# Mutating an antibody Fv against PurS

The starting design was an antibody Fv modelled against PurS, a subunit of phosphoribosylformylglycinamidine synthase from Verrucomicrobiota. All structures and binding effects described here were computed, and none were measured.

Target: MKITVFVTPKKNVLDPQGAAVGHAMHSLGFTSAANVRVGKTVEFEVEGQDTPEFRASLDKLCQDLLSNPVIEDFRYEIGA

Starting design: VH: QVQLQQSDAELVKPGASVKISCKASGYDFTDDTLHWVKQKPEQGLEWIGYILPRNGLTKYNEKFKGKATLTADKSSSTAYMQLNSLTSEDSAVYFCKMQALHYWGQGTTLTVSS VL: DIVMTQSQKFMSTSLGNRVSVTCKASQNVNNYLAWFQQKPGQSPKTLIYSASLRHSGVPDRFTGSGSGTDFTLTINNVQSEDLAEYFCQQLANQSPTFGGGTKLEIK

A model of the two together, with the target as the first chain:
């Protein structure tokens, strides 16, 4: 299975990289751009099946290692 | 409007347990960590732990492991904190707090008295 | 755990003055720091998040500065309603600890 985890800063957490990108977008004519956020993607492959037990383990991995849920949100996609 | 409404003050005897509630409205309760904080008179704020209601997973301050148990009911948008084996050291005001927008509940005063 | 130290437990000032409340982290917390105001008998109110951003409805006389380990909350033109205790909190890890607090007294 291919796993893609998306981790983004929470709303109202300052993202300096997002602020810098937003400023640059305004300079390039995207003047209505707002709330620009820059996150990370963690991609990996695992053997096994997409089961409720696997998803519980994946949630724990995301919360304990791949993100900081105090300041970040996460979601994931499970492919073939 | 984001609102966190906590249950009423509790007066309990040592050795008992108590369950404090925090009802959320005005935001997506399931997708944000909800935190609990302890404040004793003349002491600062202590972080107890959080719960992510979407999956029920929790993280605890080591000091409160075994003392506090965090749960959430997604259908009622309500988080709960159970405090076990109460002593006078557990007498405090307890706050719930949503993380994303830093809104606080009004606090629940717990008094443990013999 | 990351220890948050507010070295001044009490501070005294006069109306209209500028006061600075400091907060030091035992290790780098980047900009993941919030400031809270707590008036007697009330729940905390968020003043500053991400070290320097004012929360909704907070007057611009409250400013946050610093990054890494050293942070400052500055209150310009202190008003009588600023009588409160001020706390910092780091949010850089999964154990978001608070500073010990600074009580501001107005003469």
């Amino acid at each position: 299975m291919k796993i893609t985890v998306f981790v983004t800063p929470k709303k109202n957490v300052l993202d300096p990289q997002g602020a810098a990108v937003g400023h640059a977008m305004h300079s390039l004519g995207f003047t209505s751009a707002a709330n620009v956020r820059v996150g990370k993607t963690v991609e990996f492959e695992v053997e096994g099946q997409d089961t409720p037990e696997f998803r519980a383990s994946l949630d724990k991995l995301c919360q304990d290692l791949l993100s900081n849920p105090v300041i970040e949100d996460f979601r994931y996609e499970i492919g073939a | 409007q984001v609102q966190l409404q906590q249950s009423d003050a509790e007066l309990v005897k040592p050795g008992a347990s108590v369950k404090i509630s925090c009802k959320a409205s005005g935001y997506d309760f399931t997708d944000d960590t909800l935190h609990w904080v302890k404040q004793k008179p003349e002491q600062g704020l202590e972080w107890i732990g959080y719960i992510l209601p979407r999956n029920g997973l929790t993280k605890y301050n080591e000091k409160f492991k075994g003392k506090a148990t965090l749960t959430a009911d997604k259908s009622s948008s309500t988080a709960y904190m159970q405090l076990n084996s109460l002593t006078s050291e557990d007498s405090a005001v307890y706050f719930c707090k949503m993380q994303a927008l830093h809104y606080w509940g009004q606090g629940t005063t717990l008094t443990v008295s013999s | 755990d990351i220890v948050m130290t507010q070295s001044q437990k009490f501070m005294s000032t006069s109306l209209g003055n500028r006061v600075s409340v400091t907060c030091k982290a035992s290790q780098n917390v980047n900009n993941y720091l919030a400031w809270f105001q707590q008036k007697p008998g009330q729940s905390p109110k968020t003043l500053i998040y991400s070290a320097s951003l004012r929360h909704s409805g907070v007057p611009d006389r409250f400013t946050g500065s610093g990054s890494g380990t050293d942070f400052t909350l500055t209150i310009n033109n202190v008003q009588s309603e600023d009588l409160a205790e001020y706390f910092c909190q780091q949010l850089a890890n999964q154990s978001p600890t608070f500073g010990g607090g600074t009580k501001l007294e107005i003469k």

H: and L: mark the binder's heavy and light chains, each numbered sequentially, and residues without a prefix belong to the target.

The Fv sat across two target loops. At one, H:D32 formed a salt bridge with K10, H:L101 and L:Y49 lay against N12, and CDR-L2 covered L14. At the other, both chains surrounded P69 and V70, while the CDR-L3 backbone hydrogen-bonded to N68. CDR-H2 reached the helix carrying D59, K60 and Q63, and the strand at F74.

## 1. H:L57V

H:L57, in CDR-H2, rested on D59, K60 and Q63. The model suggested that valine compromised binding. No reliable pose emerged, but the shorter side chain may have fallen short of the helix.

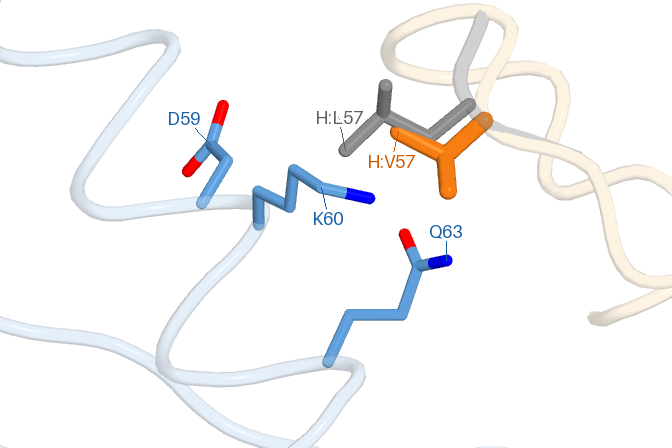
H:L57V beside D59, K60 and Q63, with the old side chain gray, the new one orange and target residues blue. These views use one predicted model apiece and draw its polar contacts as dashes; the text follows the consensus of the predictions, so the two can differ.

## 2. L:S52I

L:S52, in CDR-L2, had no consistent contact with the target. Versus the working design, the isoleucine variant was predicted to bind about equally well. It reached L14, but L:P96 lost touch with V70, so the mutation brought no evident net gain and was dropped.

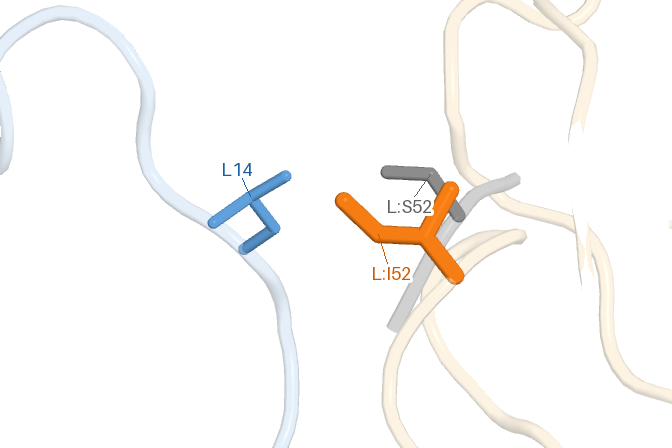
L:S52I near L14.

## 3. H:Q99V

H:Q99, in CDR-H3, lay against V70. With valine there, the binder was expected to bind much as before. Valine kept that contact, suggesting that the glutamine amide was dispensable. The H:D31 backbone gained a hydrogen bond to K10, and L:P96 left V70. The mutation was not kept.

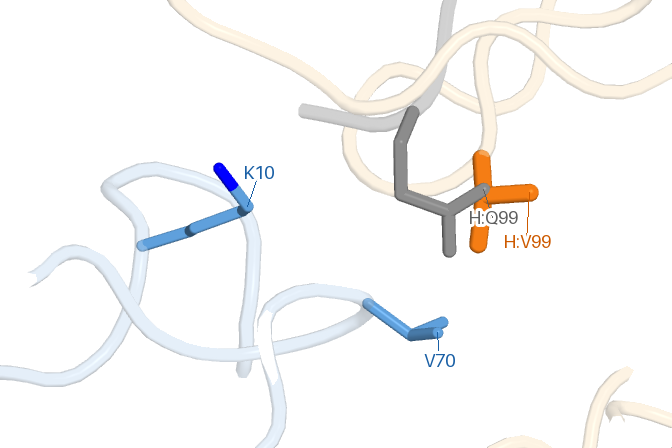
H:Q99V with K10 and V70.

## 4. H:L57N and L:P96V

H:L57 lay along the helix, and L:P96, in CDR-L3, touched V70. Together the mutations weakened predicted affinity. The variant could not be placed confidently. A shorter, polar side chain at the helix or the loss of proline's rigidity could each have been responsible.

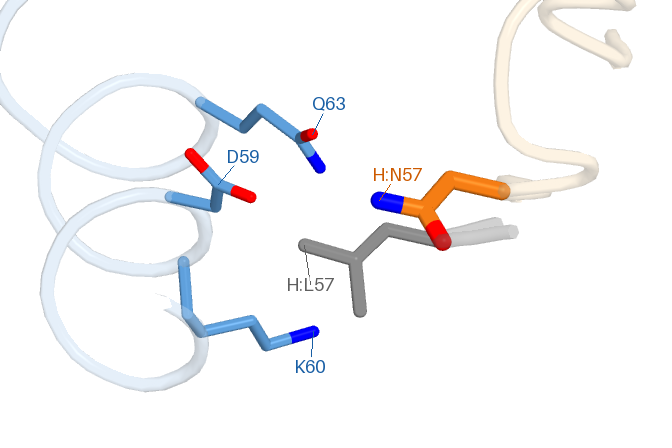
H:L57N beside D59, K60 and Q63.

## 5. L:N93T

L:N93, in CDR-L3, only grazed N68 and V70. The threonine variant was projected to bind on par with the working design, which stayed unchanged. Threonine was just as peripheral, probably explaining the indifference, although the L:L91 backbone lost its hydrogen bond to N68.

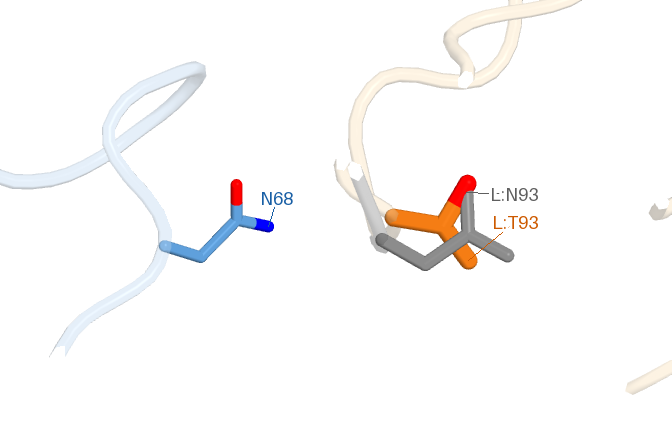
L:N93T near N68.

## 6. H:D32R

H:D32, in CDR-H1, formed the salt bridge with K10. The arginine variant lost a great deal of predicted affinity. It yielded no trustworthy pose, but a bulky positive side chain facing a lysine would plausibly be repelled.

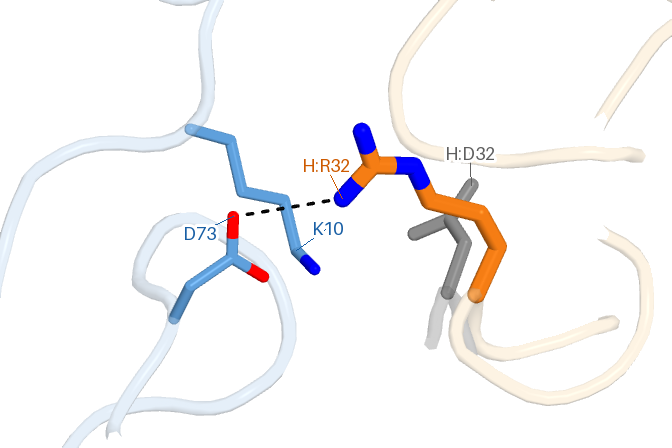
H:D32R with K10 and D73.

## 7. H:Y50F and L:L53F

H:Y50, in CDR-H2, contacted V70, and L:L53, in CDR-L2, contacted L14. In the model, the paired phenylalanines appeared to impair binding. The pose was uncertain, and the loss of the tyrosine hydroxyl could not be separated from the added bulk beside L14.

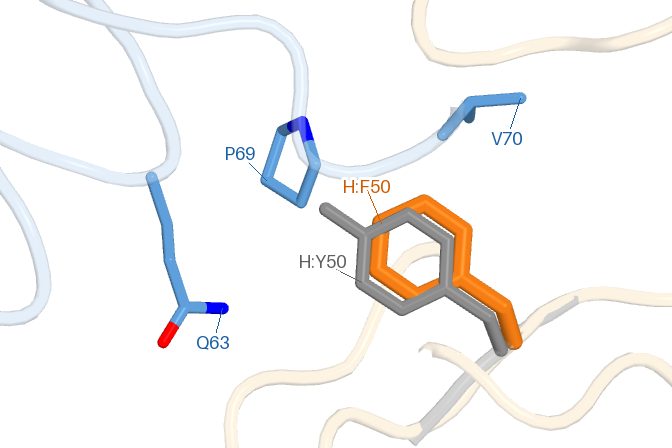
H:Y50F laid onto the earlier design's pose, with Q63, P69 and V70.

## 8. H:L57Q and L:Y49N

H:L57 covered part of the helix, and the framework residue L:Y49 leaned on N12. This pair was computed to bind worse than the working design. No dependable pose was found. Both mutations traded nonpolar surface for an amide, so either could have loosened the packing.

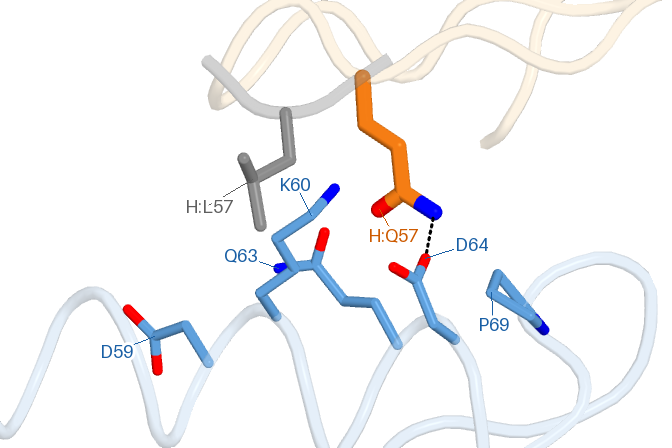
H:L57Q with D59, K60, Q63, D64 and P69.

## 9. H:Q99G and H:L101E

In CDR-H3, H:Q99 touched V70 and H:L101 touched N12. With both mutations, the binder was predicted to bind far better, and this became the working design.

H:G99 hardly reached V70, while H:E101 stayed against N12 and added a hydrogen bond to it. New hydrogen bonds also joined the H:D31 backbone to K10, the H:T58 backbone to Q63, and L:N31 to the L14 backbone. The H:D32 salt bridge disappeared, as did the contacts of L:Q94 with P69 and L:P96 with V70. Glutamate may have suited the polar N12, and glycine may have let the loop resettle, but neither was tested alone.

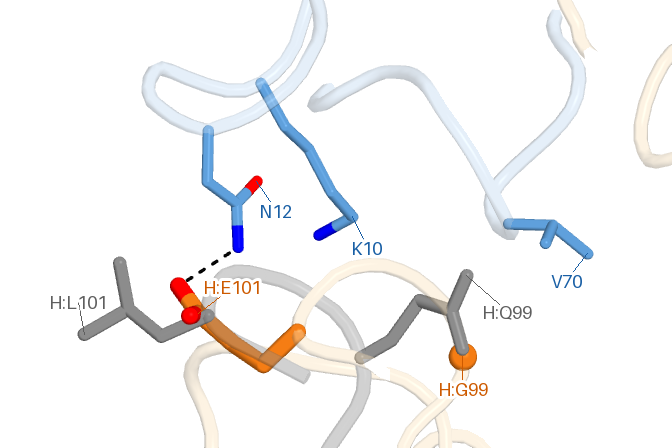
H:Q99G and H:L101E with K10, N12 and V70.

## 10. H:Y50R

H:Y50 still lay against V70. Arginine sharply weakened modelled affinity. It settled on Q63 instead, and both the H:T58 hydrogen bond to Q63 and the L:Q94 contact with N68 were lost. A flexible, charged side chain was probably a poor substitute for a ring beside the nonpolar V70.

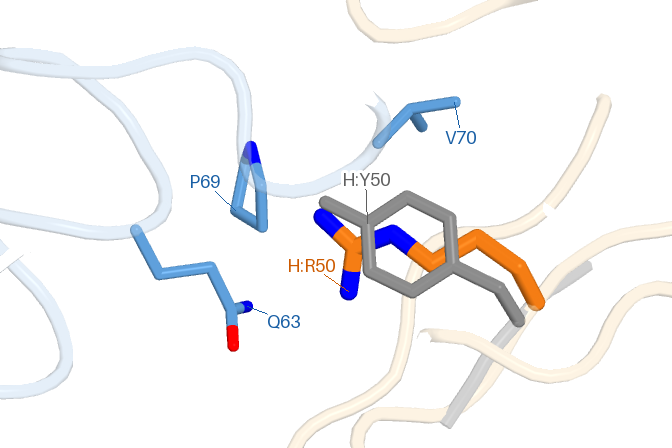
H:Y50R with Q63, P69 and V70.

## 11. H:L57I and H:T58I

H:L57 spanned D59, K60 and Q63, and the H:T58 backbone hydrogen-bonded to Q63. The double isoleucine variant was expected to show weaker binding than the working design. H:I57 retained only Q63, and H:I58 made no lasting contact. Branching near the backbone may have fitted poorly at position 57, as with valine, though the second mutation could also have contributed.

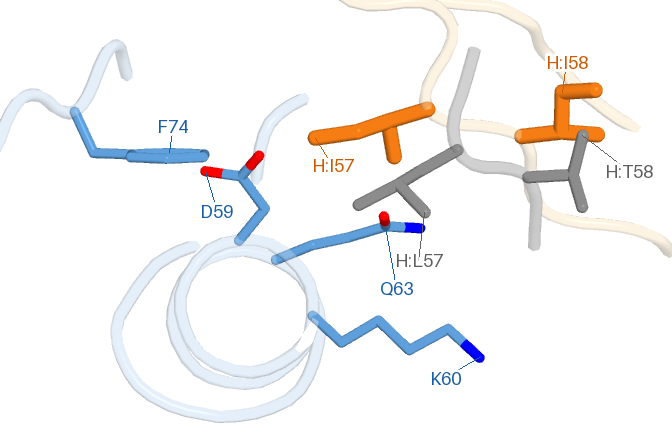
H:L57I and H:T58I with D59, K60, Q63 and F74.

## 12. L:N31V

L:N31, in CDR-L1, hydrogen-bonded to the L14 backbone. The valine variant gained predicted affinity and became the working design. Valine nestled against L14 and P16, while H:A100 met K10 and L:Q94 returned to P69. Covering this hydrophobic patch was presumably worth more than a hydrogen bond that water could replace.

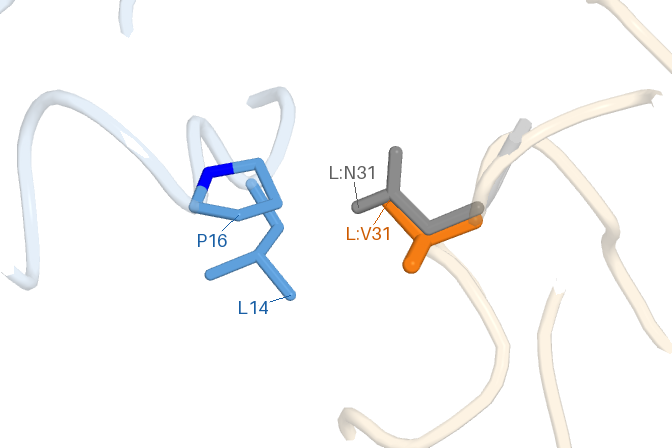
L:N31V beside L14 and P16.

## 13. H:T33S

H:T33, in CDR-H1, rested on P69. Serine appeared neutral in the model and was not adopted. It only brushed P69 and V70, and L:Q94 left D64 and P69. However, H:Y50 and H:L52 closed in on P69, perhaps compensating for the missing methyl group.

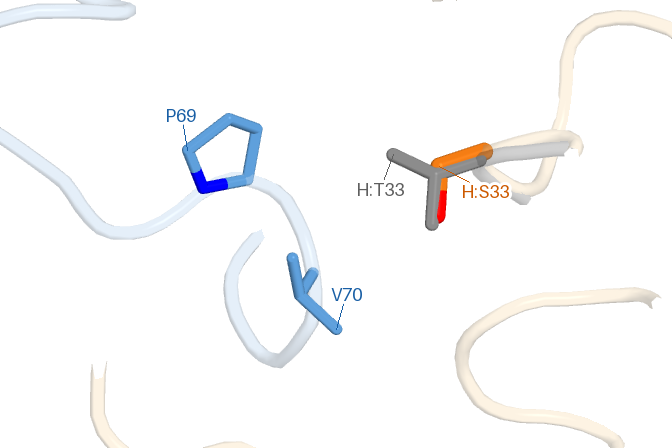
H:T33S with P69 and V70.

## 14. H:Y50R and L:N93F

H:Y50 contacted V70, and the L:N93 backbone by now hydrogen-bonded to N68. Against the working design, the pair was predicted to bind worse. Arginine again left V70 for Q63, L:F93 scarcely met N68, and L:Q94 lost P69. Arginine's earlier result made it the likelier cause, but phenylalanine's share remained unknown.

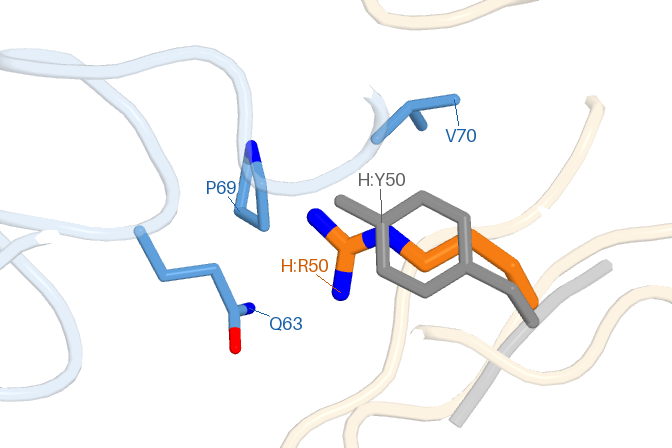
H:Y50R with Q63, P69 and V70.

## 15. H:N55H

H:N55, in CDR-H2, made only glancing contact with D59, Q63 and F74. With histidine, the binder was expected to bind better, and the mutation joined the working design. Its ring lay against F74, and H:Y50 gained a hydrogen bond to Q63, although L:Q94 lost its contacts with D64 and N68. An aromatic ring probably covered F74 better than the small amide had.

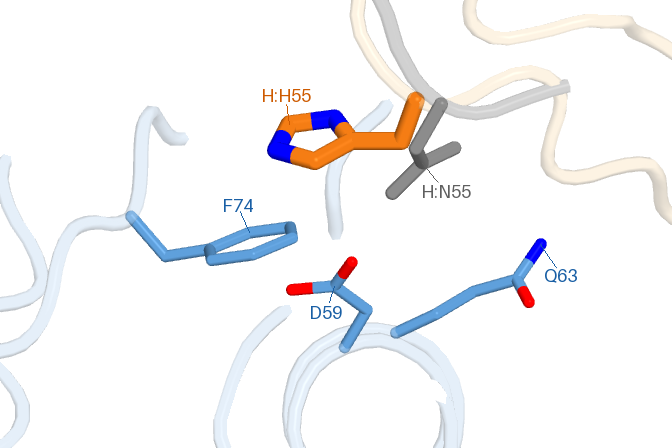
H:N55H with D59, Q63 and F74.

## 16. H:H55W

H:H55 sat against F74. Tryptophan left predicted affinity about where it was, so histidine stayed. The larger ring reached both D59 and F74, and L:Q94 regained a hydrogen bond to the D64 backbone, but H:L52 shifted from F74 to P69. The extra bulk seemed to redistribute packing without improving it.

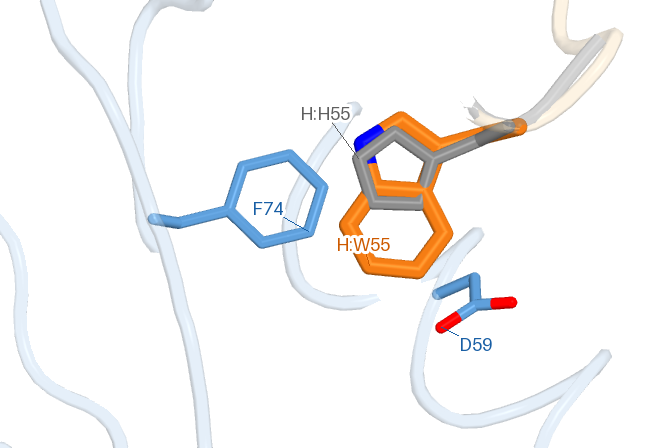
H:H55W with D59 and F74.

## 17. H:L57D

H:L57 still bridged D59, K60 and Q63. The aspartate variant was projected to bind more weakly than the working design. It formed a salt bridge with K60 and touched Q63, but also came close to the negative D64. H:Y50 and H:T58 lost their hydrogen bonds to Q63, and H:L52 left F74. Repulsion and poorer packing likely outweighed the salt bridge and the contacts L:Q94 gained with D64 and N68.

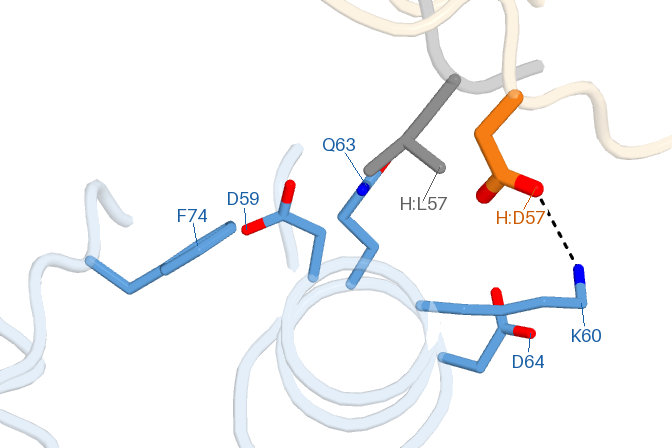
H:L57D with D59, K60, Q63, D64 and F74.

## 18. L:A92L

L:A92, in CDR-L3, hydrogen-bonded to N68 through its backbone. The leucine variant lost affinity in the model. That bond survived and H:L52 reached P69, but the neighbouring L:L91 lost its own bond to N68. The larger side chain may have nudged the loop out of position.

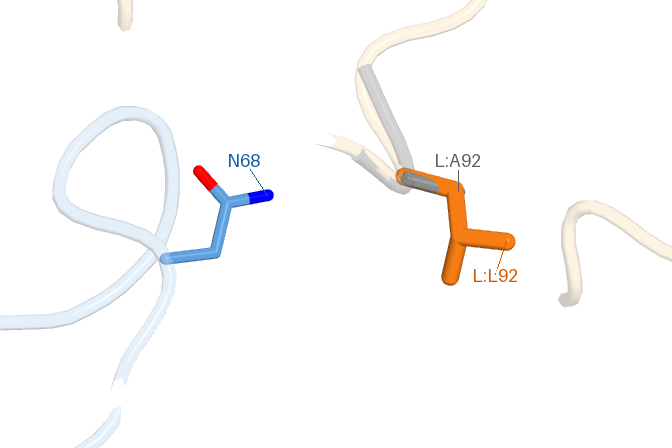
L:A92L near N68.

## The final design and what PurS favored

The best design was that of step 15, carrying H:Q99G, H:L101E, L:N31V and H:N55H. It had a confidently modelled interface and was predicted to bind far better than the start.

Final design: VH: QVQLQQSDAELVKPGASVKISCKASGYDFTDDTLHWVKQKPEQGLEWIGYILPRHGLTKYNEKFKGKATLTADKSSSTAYMQLNSLTSEDSAVYFCKMGAEHYWGQGTTLTVSS VL: DIVMTQSQKFMSTSLGNRVSVTCKASQNVNVYLAWFQQKPGQSPKTLIYSASLRHSGVPDRFTGSGSGTDFTLTINNVQSEDLAEYFCQQLANQSPTFGGGTKLEIK

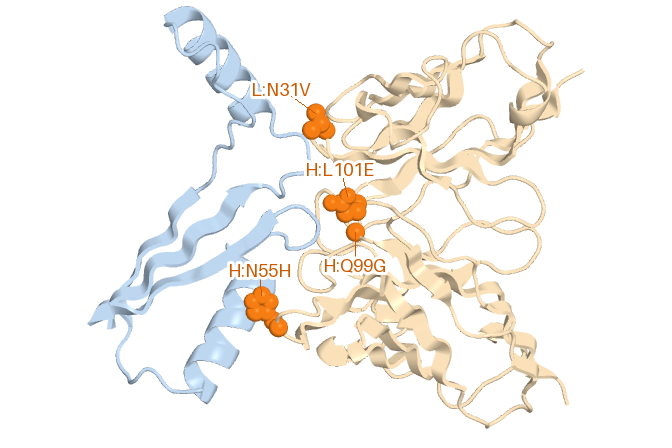
The whole final complex, with the target pale blue, the binder pale orange and side chains that differ from the start as orange spheres.

The predictions favored nonpolar or aromatic cover for the target's hydrophobic spots. L:V31 and L:L53 lay on L14, L:Y32 on V13 and I71, and H:Y50, H:H35 and L:L91 around V70. H:L52 and H:H55 covered F74, where histidine was ring enough. Along the helix, the preference was for leucine at H:57, since every design replacing it fared worse.

Polar groups completed the modelled interface. H:E101 hydrogen-bonded to N12, an arrangement favored together with glycine at H:99. H:K59 paired with D64, H:Y50 and the H:T58 backbone bonded to Q63, and the CDR-L3 backbone held N68, with a small side chain preferred at L:92.

The predictions argued against arginine at H:32 near K10 or at H:50 beside V70, against aspartate at H:57 near D64, and against extra bulk at L:92. A new contact, even a salt bridge, did not help when neighbouring contacts gave way in exchange.